User: The target is a peptidyl-prolyl cis-trans isomerase from Bacteroidota: MKYIFPALVLLLQACSSTKKTATPTVFTPPVIIADTIKIDTPEFADLRDSASYAMGIFLINFYRQQGVTDINPQMVAKAIEDAQGQTGMKLTDAEANMAIMACINEAQMAKSKGNIEACDKFMAENKGKPGVTTTASGLQYEILRAGTGPIPKATDSVVCHYKGTYLNGEIFDESYERNEPVTFSVSGVVRGWTEVLQLMPTGSKWKVYVPYQLGYGTSDYYAIPGGSLLIFELELLEVKTKS
The starting design is a 75-residue minibinder: MPLGDDFDAEAARERLRETYQRARRASVEPIVVELAASLAEGQIDEAEAEDDPHERLEILGGLVRMESVLEDEAR

A model of the two together, with the target as the first chain:
């Protein structure tokens, strides 16, 4: 917190940056900067108005990038008025941070709803299929090839081949494409993998159904859409004991 | 790659500081830089306090998105 200034300081820094581009702007002025800006923008009385409006544009663009499609502009204006009038702010910096994160997380959850529902439906139906085992966590798997070697412990590393697909069959990751197995720490992977690896004898190849709760969750995580069911063909080639 | 969370809060803070400084120097949109950095710091604090690895991955998704905003601003 000491290294990142409060939201109020953020607004002050944004205001000062609007003074920097006096020379070549899209608004190359024949007379003065304010006159150049208002050529096509009749609602702006001066540079302060146009700069204030521009700050609003950047704010809403940030929220849209996070999946938030609207904000309450009256509440944004209220915070600015309170700060400028030196009245008490209604939120501390920590409270403001939490409120914004909650808003963004809600938007991410709404975006992921279809994937969440498809995952929950598939897992409920798949649980009843012959050959499918469901664990206490909700993880599901099928044995494609039984192994006879040692079973990894949480402190081990493993050498695996794998192919990961979404519910629609699209591959999102695989080691076979690189023609090279990958080494993982058993405790350094998603919860579903940590659990299943400690059930698999070395030499096994299993089909593993990792629901979002045991994978990457309900929000987008890199290229993985939030709420995704991840289906793996997981081949355990070797266990490496660390200690 | 099915990597889980090997979350190290101090490493995340150092990475954030470095990315923030680059973005602060390069960006013409300082309000976005400060907002993304503030949110990222809060997400690191929340992830450090979260004992459930599954819940922590939800928080880390948000951190990754804020770091992406800062990296875009650093270009």
């Amino acid at each position: 917190m000491k290294y990142i200034f409060p939201a109020l300081v953020l607004l002050l820094q944004a205001c000062s940056s609007t003074k920097k581009t006096a020379t070549p702007t899209v608004f190359t002025p024949p007379v003065i900067i304010a006159d150049t800006i208002k050529i096509d923008t009749p609602e702006f009385a001066d540079l302060r108005d146009s700069a204030s409006y521009a700050m609003g544009i950047f704010l809403i663009n940030f929220y849209r990038q996070q999946g938030v499609t609207d904000i309450n502009p009256q509440m944004v204006a209220k915070a600015i008025e309170d700060a400028q009038g030196q009245t008490g702010m209604k939120l501390t910096d920590a409270e403001a941070n939490m409120a914004i994160m909650a808003c963004i997380n809600e938007a991410q959850m709404a975006k992921s709803k279809g994937n969440i529902e498809a995952c929950d439906k598939f897992m409920a139906e798949n649980k009843g299929k012959p050959g499918v085992t469901t664990t206490a966590s909700g993880l599901q798997y099928e044995i494609l090839r039984a192994g006879t070697g040692p079973i990894p412990k949480a402190t081990d590393s493993v050498v695996c081949h794998y192919k990961g697909t979404y519910l629609n069959g699209e591959i999102f990751d695989e080691s076979y494409e690189r023609n090279e197995p990958v080494t993982f720490s058993v405790s350094g992977v998603v919860r579903g993998w940590t659990e299943v690896l400690q059930l698999m004898p070395t030499g096994s190849k299993w089909k593993v159904y990792v629901p979002y709760q045991l994978g990457y969750g309900t929000s987008d995580y890199y290229a993985i859409p939030g709420g995704s069911l991840l289906i793996f063909e997981l081949e355990l080639l070797e266990v490496k004991t660390k200690s | 790659m099915p990597l889980g969370d090997d979350f190290d809060a101090e490493a995340a803070r150092e990475r954030l500081r470095e990315t923030y400084q680059r973005a602060r120097r390069a960006s013409v949109e300082p309000i976005v830089v400060e907002l993304a950095a503030s949110l990222a710091e809060g997400q690191i604090d929340e992830a450090e306090a979260e004992d459930d690895p599954h819940e922590r991955l939800e928080i880390l998704g948000g951190l990754v998105r804020m770091e992406s905003v800062l990296e875009d601003e650093a270009r």
Where do they meet?

Advisor: All structures and binding outcomes here are computed predictions, not measurements. The binder's N-terminal loop makes backbone hydrogen bonds with target D173, G188, V190 and Y216, and tucks its P2 among target Y162, F184 and W193. Binder helix 2 lies against target F62, I100 and M101, while helix 3 reaches target Q108, R191, Y221 and Y222.

User: With that design as the reference, what do the binder mutations L35→T and V69→Q do?

Advisor: Predicted binding is essentially unchanged, so the reference stays. In helix 2, T35 keeps leucine's contact with target F62. Q69 hydrogen-bonds to target Q65, Q66 and the F62 backbone, where valine only grazes. The pose shifts and binder S38 loses a backbone hydrogen bond to target N97, perhaps offsetting the gains.

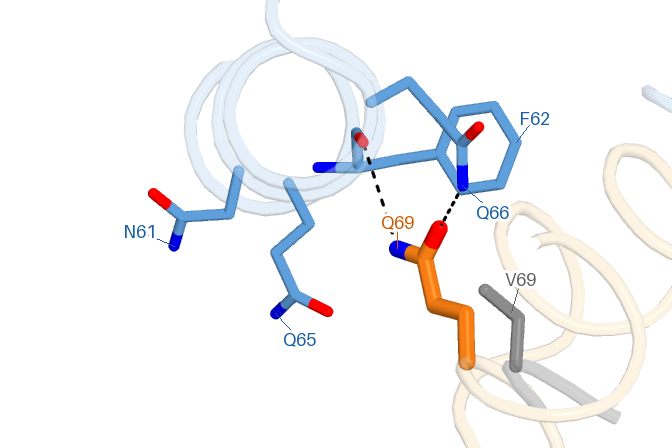
V69→Q beside target F62, Q65 and Q66, with the old side chain gray, the new one orange and target residues blue. Here and below, any dashes link polar atoms that lie close in one sampled model; the text follows the consensus of the predictions, so the two can differ.

User: What about R17→Q and A36→Q?

Advisor: This is expected to be a weaker binder. R17, in helix 1, has no stable target contact, and A36, in helix 2, just brushes target F62. Glutamine may crowd that spot, but the variant cannot be placed reliably.

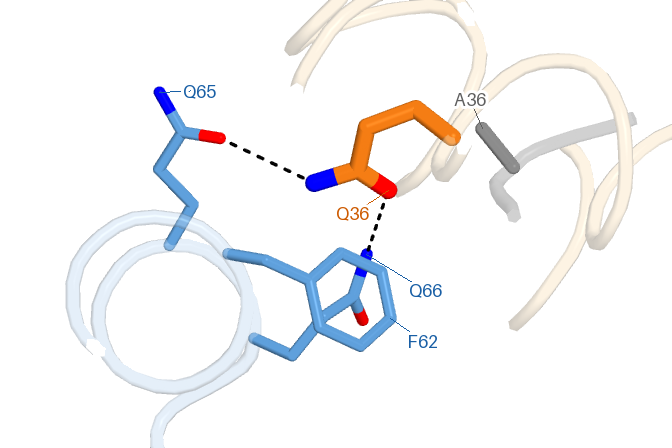
A36→Q near target F62, Q65 and Q66.

User: And R24→I, P30→I and Q43→E?

Advisor: The trial comes out far behind in the prediction, with an uncertain pose. In the reference, binder R24 is off the interface, P30 skims target L10, and Q43 rests on target M101. Removing a proline early in helix 2 or putting a charge beside methionine could each be costly.

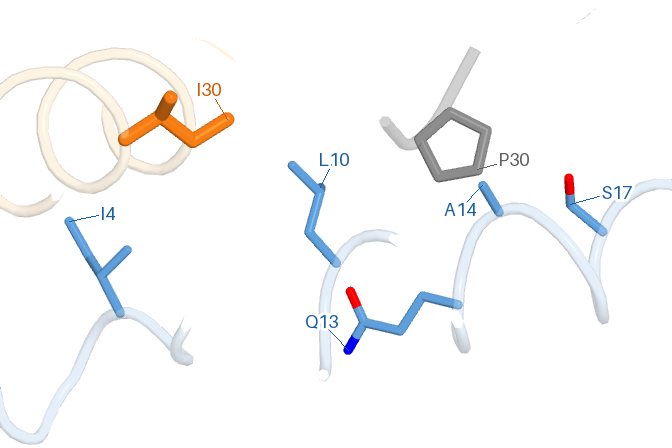
P30→I laid onto the earlier design's pose, near target L10, Q13 and A14.

User: How do L39→F and E41→L fare?

Advisor: Predicted binding is reduced, and no dependable pose emerges. Both lie in helix 2, where E41 has no steady partner but L39 sits against target F62 and I100. A rigid aromatic ring may fit there less well than leucine.

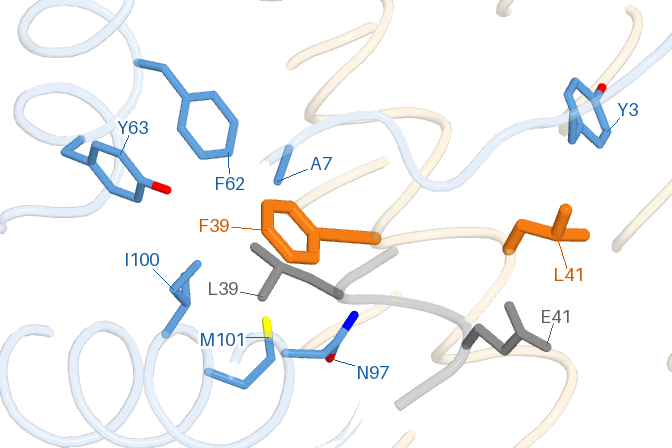
L39→F and E41→L with target F62, N97, I100 and M101.

User: What happens with E41→T and L57→M?

Advisor: The pair is predicted to be neutral and is not kept. Position 41 stays off the interface. In helix 3, M57 trades leucine's contact with target Y221 for target Y216 as the pose shifts, plausibly an even exchange of aromatic partners.

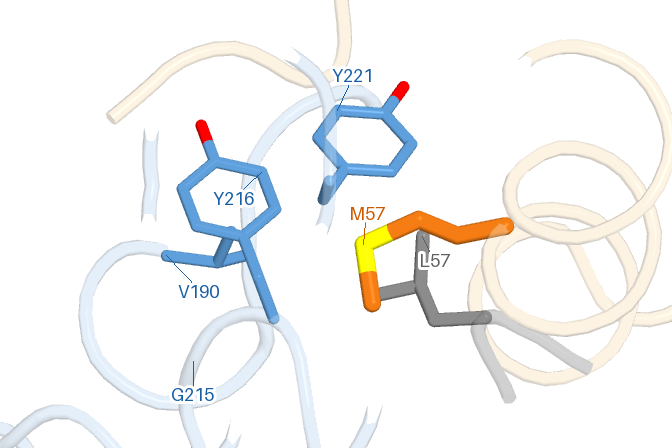
L57→M near target Y216 and Y221.

User: What about A36→G and R65→L?

Advisor: The variant is inferior by the score, and its placement is unresolved. Leucine cannot make the side-chain hydrogen bond that R65, in helix 3, offers the target D220 backbone, while glycine may loosen helix 2. The two effects cannot be separated here.

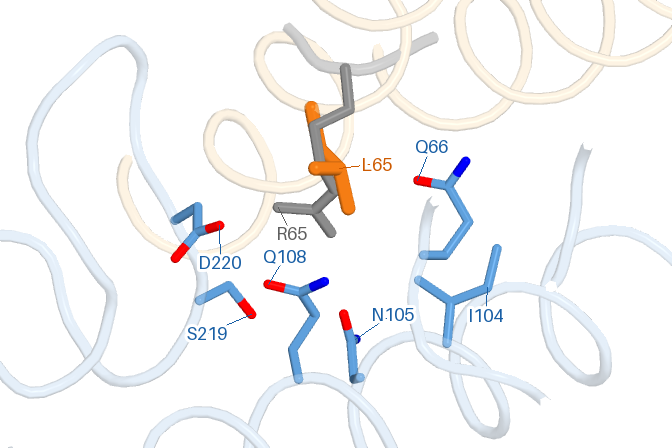
R65→L near target Q108 and D220.

User: And G42→Q, Q43→V and E46→I?

Advisor: Together they are predicted to be deleterious. All three helix 2 positions lie by target M101, with Q43 making the firmest contact. Added bulk at 42 or two β-branched residues in a helix might hurt, but there is no trustworthy pose to check.

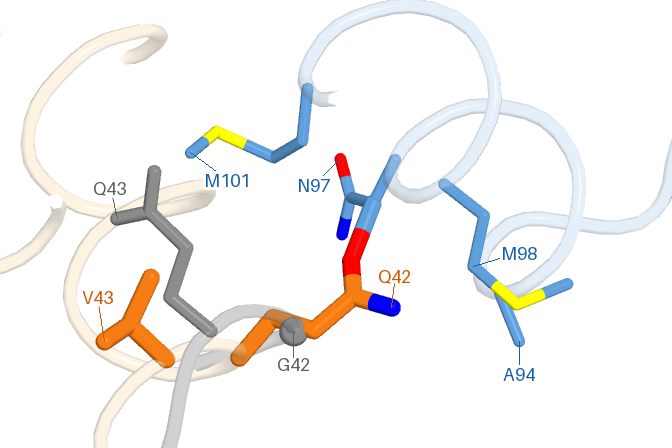
G42→Q and Q43→V with target N97, M98 and M101.

User: What do A36→L and A37→M do?

Advisor: They come out behind in the prediction, without a settled pose. Binder A37 has no stable contact to lose, and A36 only lightly meets target F62. Glutamine, glycine and leucine at 36 all appear in losing variants, suggesting that small, helix-favoring alanine suits it, though none is tested alone.

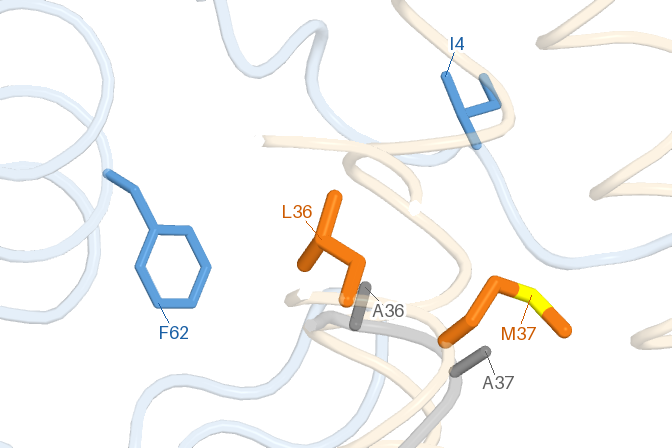
A36→L and A37→M near target I4 and F62.

User: How about G4→I and E46→R?

Advisor: Predicted binding is greatly improved, and this becomes the reference. In the N-terminal loop, I4 keeps glycine's backbone hydrogen bond to target G188 and adds packing against target G188, V189 and V190. R46 lies against target M98, whereas glutamate only grazes target M101. The pose shifts, and hydrogen bonds to the target T218 and D220 backbones disappear. The new nonpolar contact probably outweighs them, but neither mutation can take sole credit.

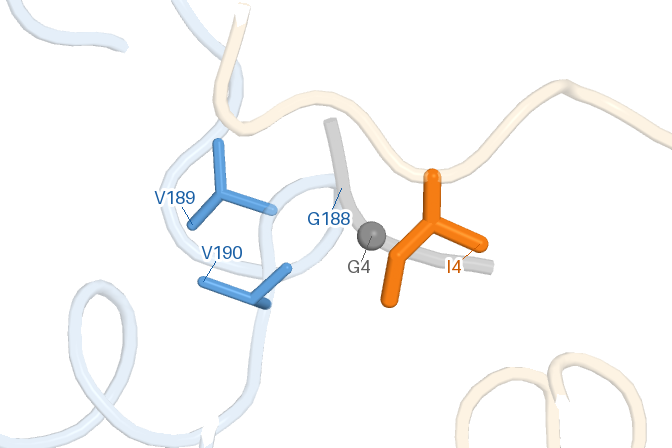
G4→I beside target G188, V189 and V190.

User: What about P2→M, Y20→L and R24→Y?

Advisor: This is expected to be a weaker binder than the new reference. The two helix 1 positions remain off the interface. M2 keeps target W193 and reaches target F172, F232 and Y216, but gives up proline's contacts with target Y162 and F184 and its backbone hydrogen bond to target V190. Proline's ring may hold the loop in the shape this aromatic pocket prefers.

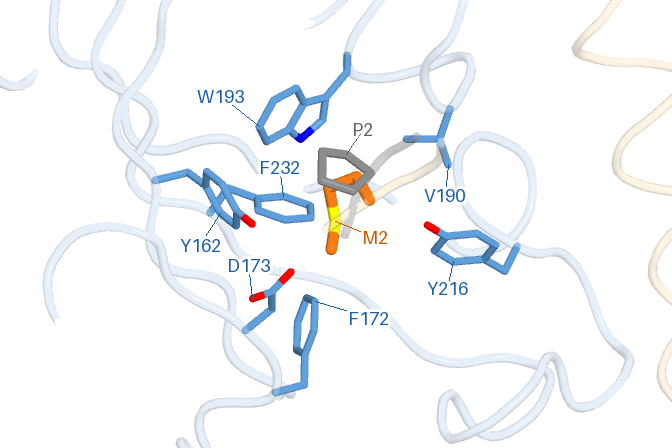
P2→M among target Y162, F172, W193 and F232.

User: And E29→A with L57→Q?

Advisor: Predicted binding is about the same, so neither is kept. At loop position 29, alanine still touches target F58. Q57 replaces leucine's packing against target Y216 and Y221 with a hydrogen bond to Y221, consistent with tyrosine accepting both nonpolar and polar partners.

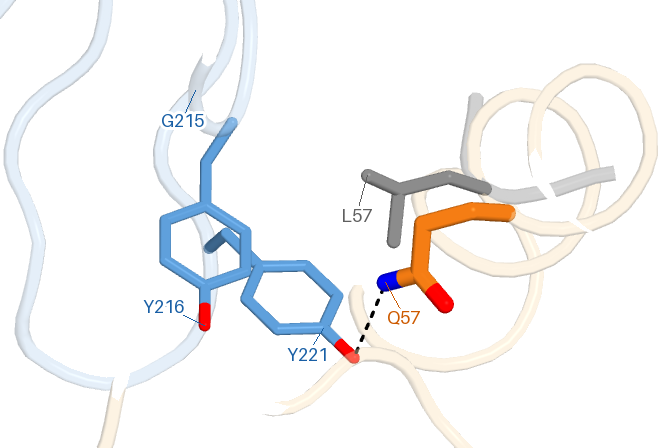
L57→Q near target Y216 and Y221.

User: How do L35→M and A37→Y fare?

Advisor: They are level by the score, and the reference stands. M35 extends beyond target F62 to target L59 and Y63, while Y37 finds no steady partner. The contacts do not explain why the wider packing brings no gain.

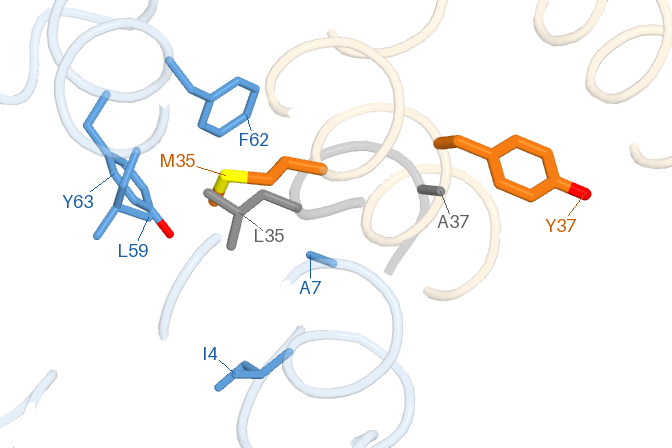
L35→M and A37→Y with target L59, F62 and Y63.

User: What happens with I31→V and L39→K?

Advisor: Predicted binding is sharply reduced, leaving no reliable pose. In the reference, helix 2 sets I31 against target M55 and F58, and L39 among target F62, N97, I100 and M101. Burying lysine's charge in that largely hydrophobic patch is a likely cost, and the shorter valine may contribute.

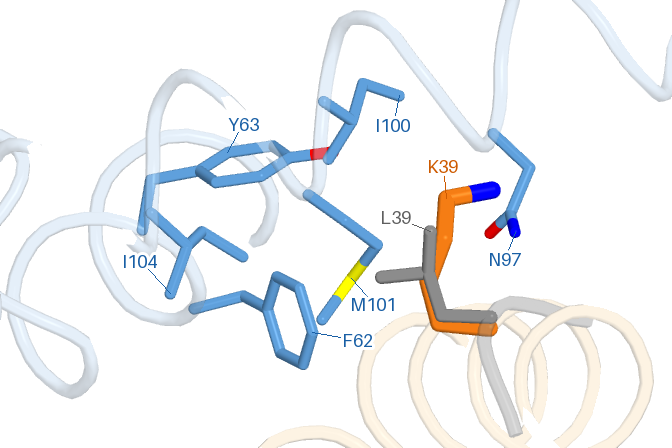
L39→K among target F62, N97, I100 and M101.

User: What about R24→L and E41→F?

Advisor: The pair is predicted to be neutral and is not carried forward. Neither position holds a target contact before or after, so the added hydrophobic surface apparently has nothing to engage.

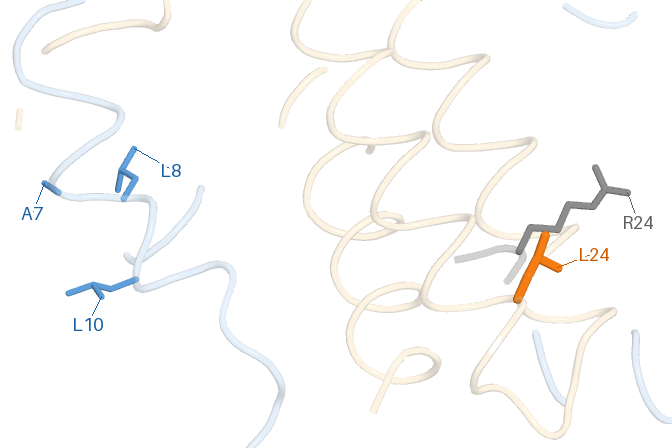
R24→L with target A7, L8 and L10.

User: And L3→R, L35→I and G61→A?

Advisor: This trial comes out ahead in the prediction and becomes the reference. R3 keeps leucine's packing against target F184, and hydrogen-bonds to the target T183 backbone while losing a bond to target Y216. Nearby, binder D5 gains a backbone hydrogen bond to target G188. I35 still meets target F62, and A61, in helix 3, only skims target D220 and Y221. A better-seated N-terminal loop is a plausible cause, though no mutation is isolated.

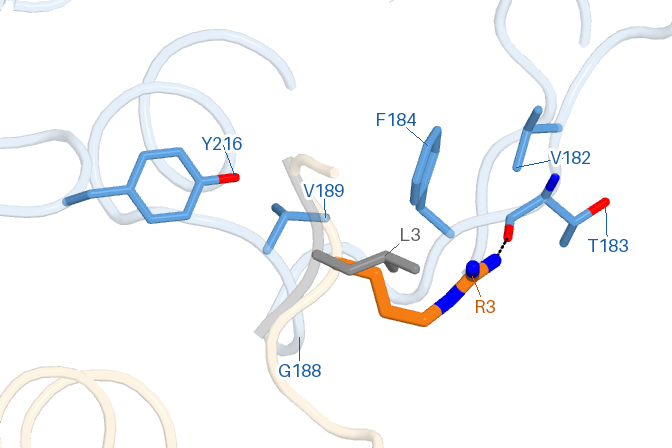
L3→R near target T183, F184 and Y216.

User: What do V28→Q and R65→I do?

Advisor: They are predicted to be beneficial, and both are kept. Loop residue 28 loses its faint contact with target F58, and binder E29 moves from F58 to a hydrogen bond with target Q65. I65 gives up arginine's hydrogen bonds to target Q66 and Q108 but stays against Q108, and removes a positive charge near target K111. Less repulsion may help. Leucine also removes that charge, so its earlier loss may reflect the accompanying A36→G or the different reference.

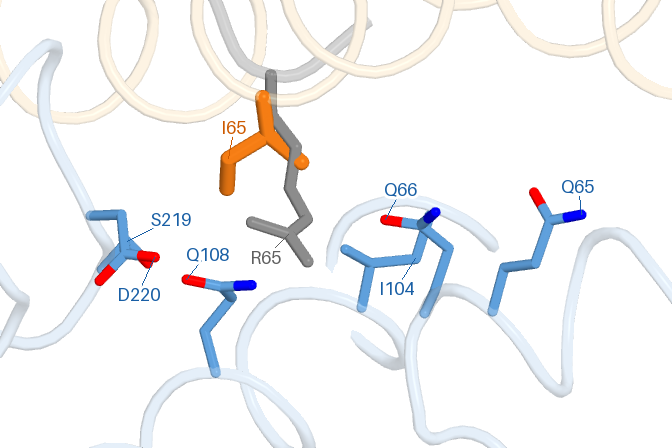
R65→I near target Q66, I104 and Q108.

User: Which design is best overall?

Advisor: The latest reference, which is expected to be a far stronger binder than the start. It carries L3→R, G4→I, V28→Q, L35→I, E46→R, G61→A and R65→I: MPRIDDFDAEAARERLRETYQRARRASQEPIVVEIAASLAEGQIDRAEAEDDPHERLEILAGLVIMESVLEDEAR

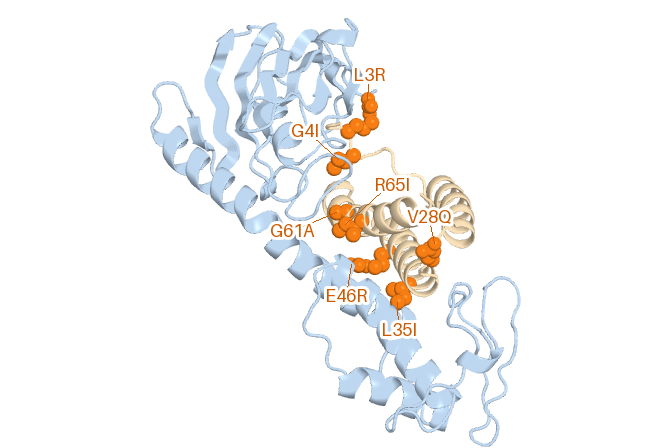
The final complex, with the target pale blue, the binder pale orange and side chains that differ from the start as orange spheres.

User: What does this target want from a binder?

Advisor: The mutations come in groups, so preferences at single positions are inferences. The predictions favor an N-terminal loop whose backbone pairs with target G188 and V190. It carries proline at 2 for the aromatic pocket, arginine at 3 along target T183 and F184, and isoleucine at 4 against target V189 and V190.

In helix 2, they favor leucine at 39 for the patch around target F62, alanine at 36, glutamine at 43 against target M101 and arginine at 46 against target M98. In helix 3, they favor uncharged isoleucine at 65 beside target Q108. Binder positions 35 and 57 tolerate several side chains.

The predictions argue against charge or an aromatic ring at binder position 39, and against replacing binder P2, A36 or Q43. Adding hydrophobic bulk at 24, 37 or 41, off the interface, brings no predicted benefit.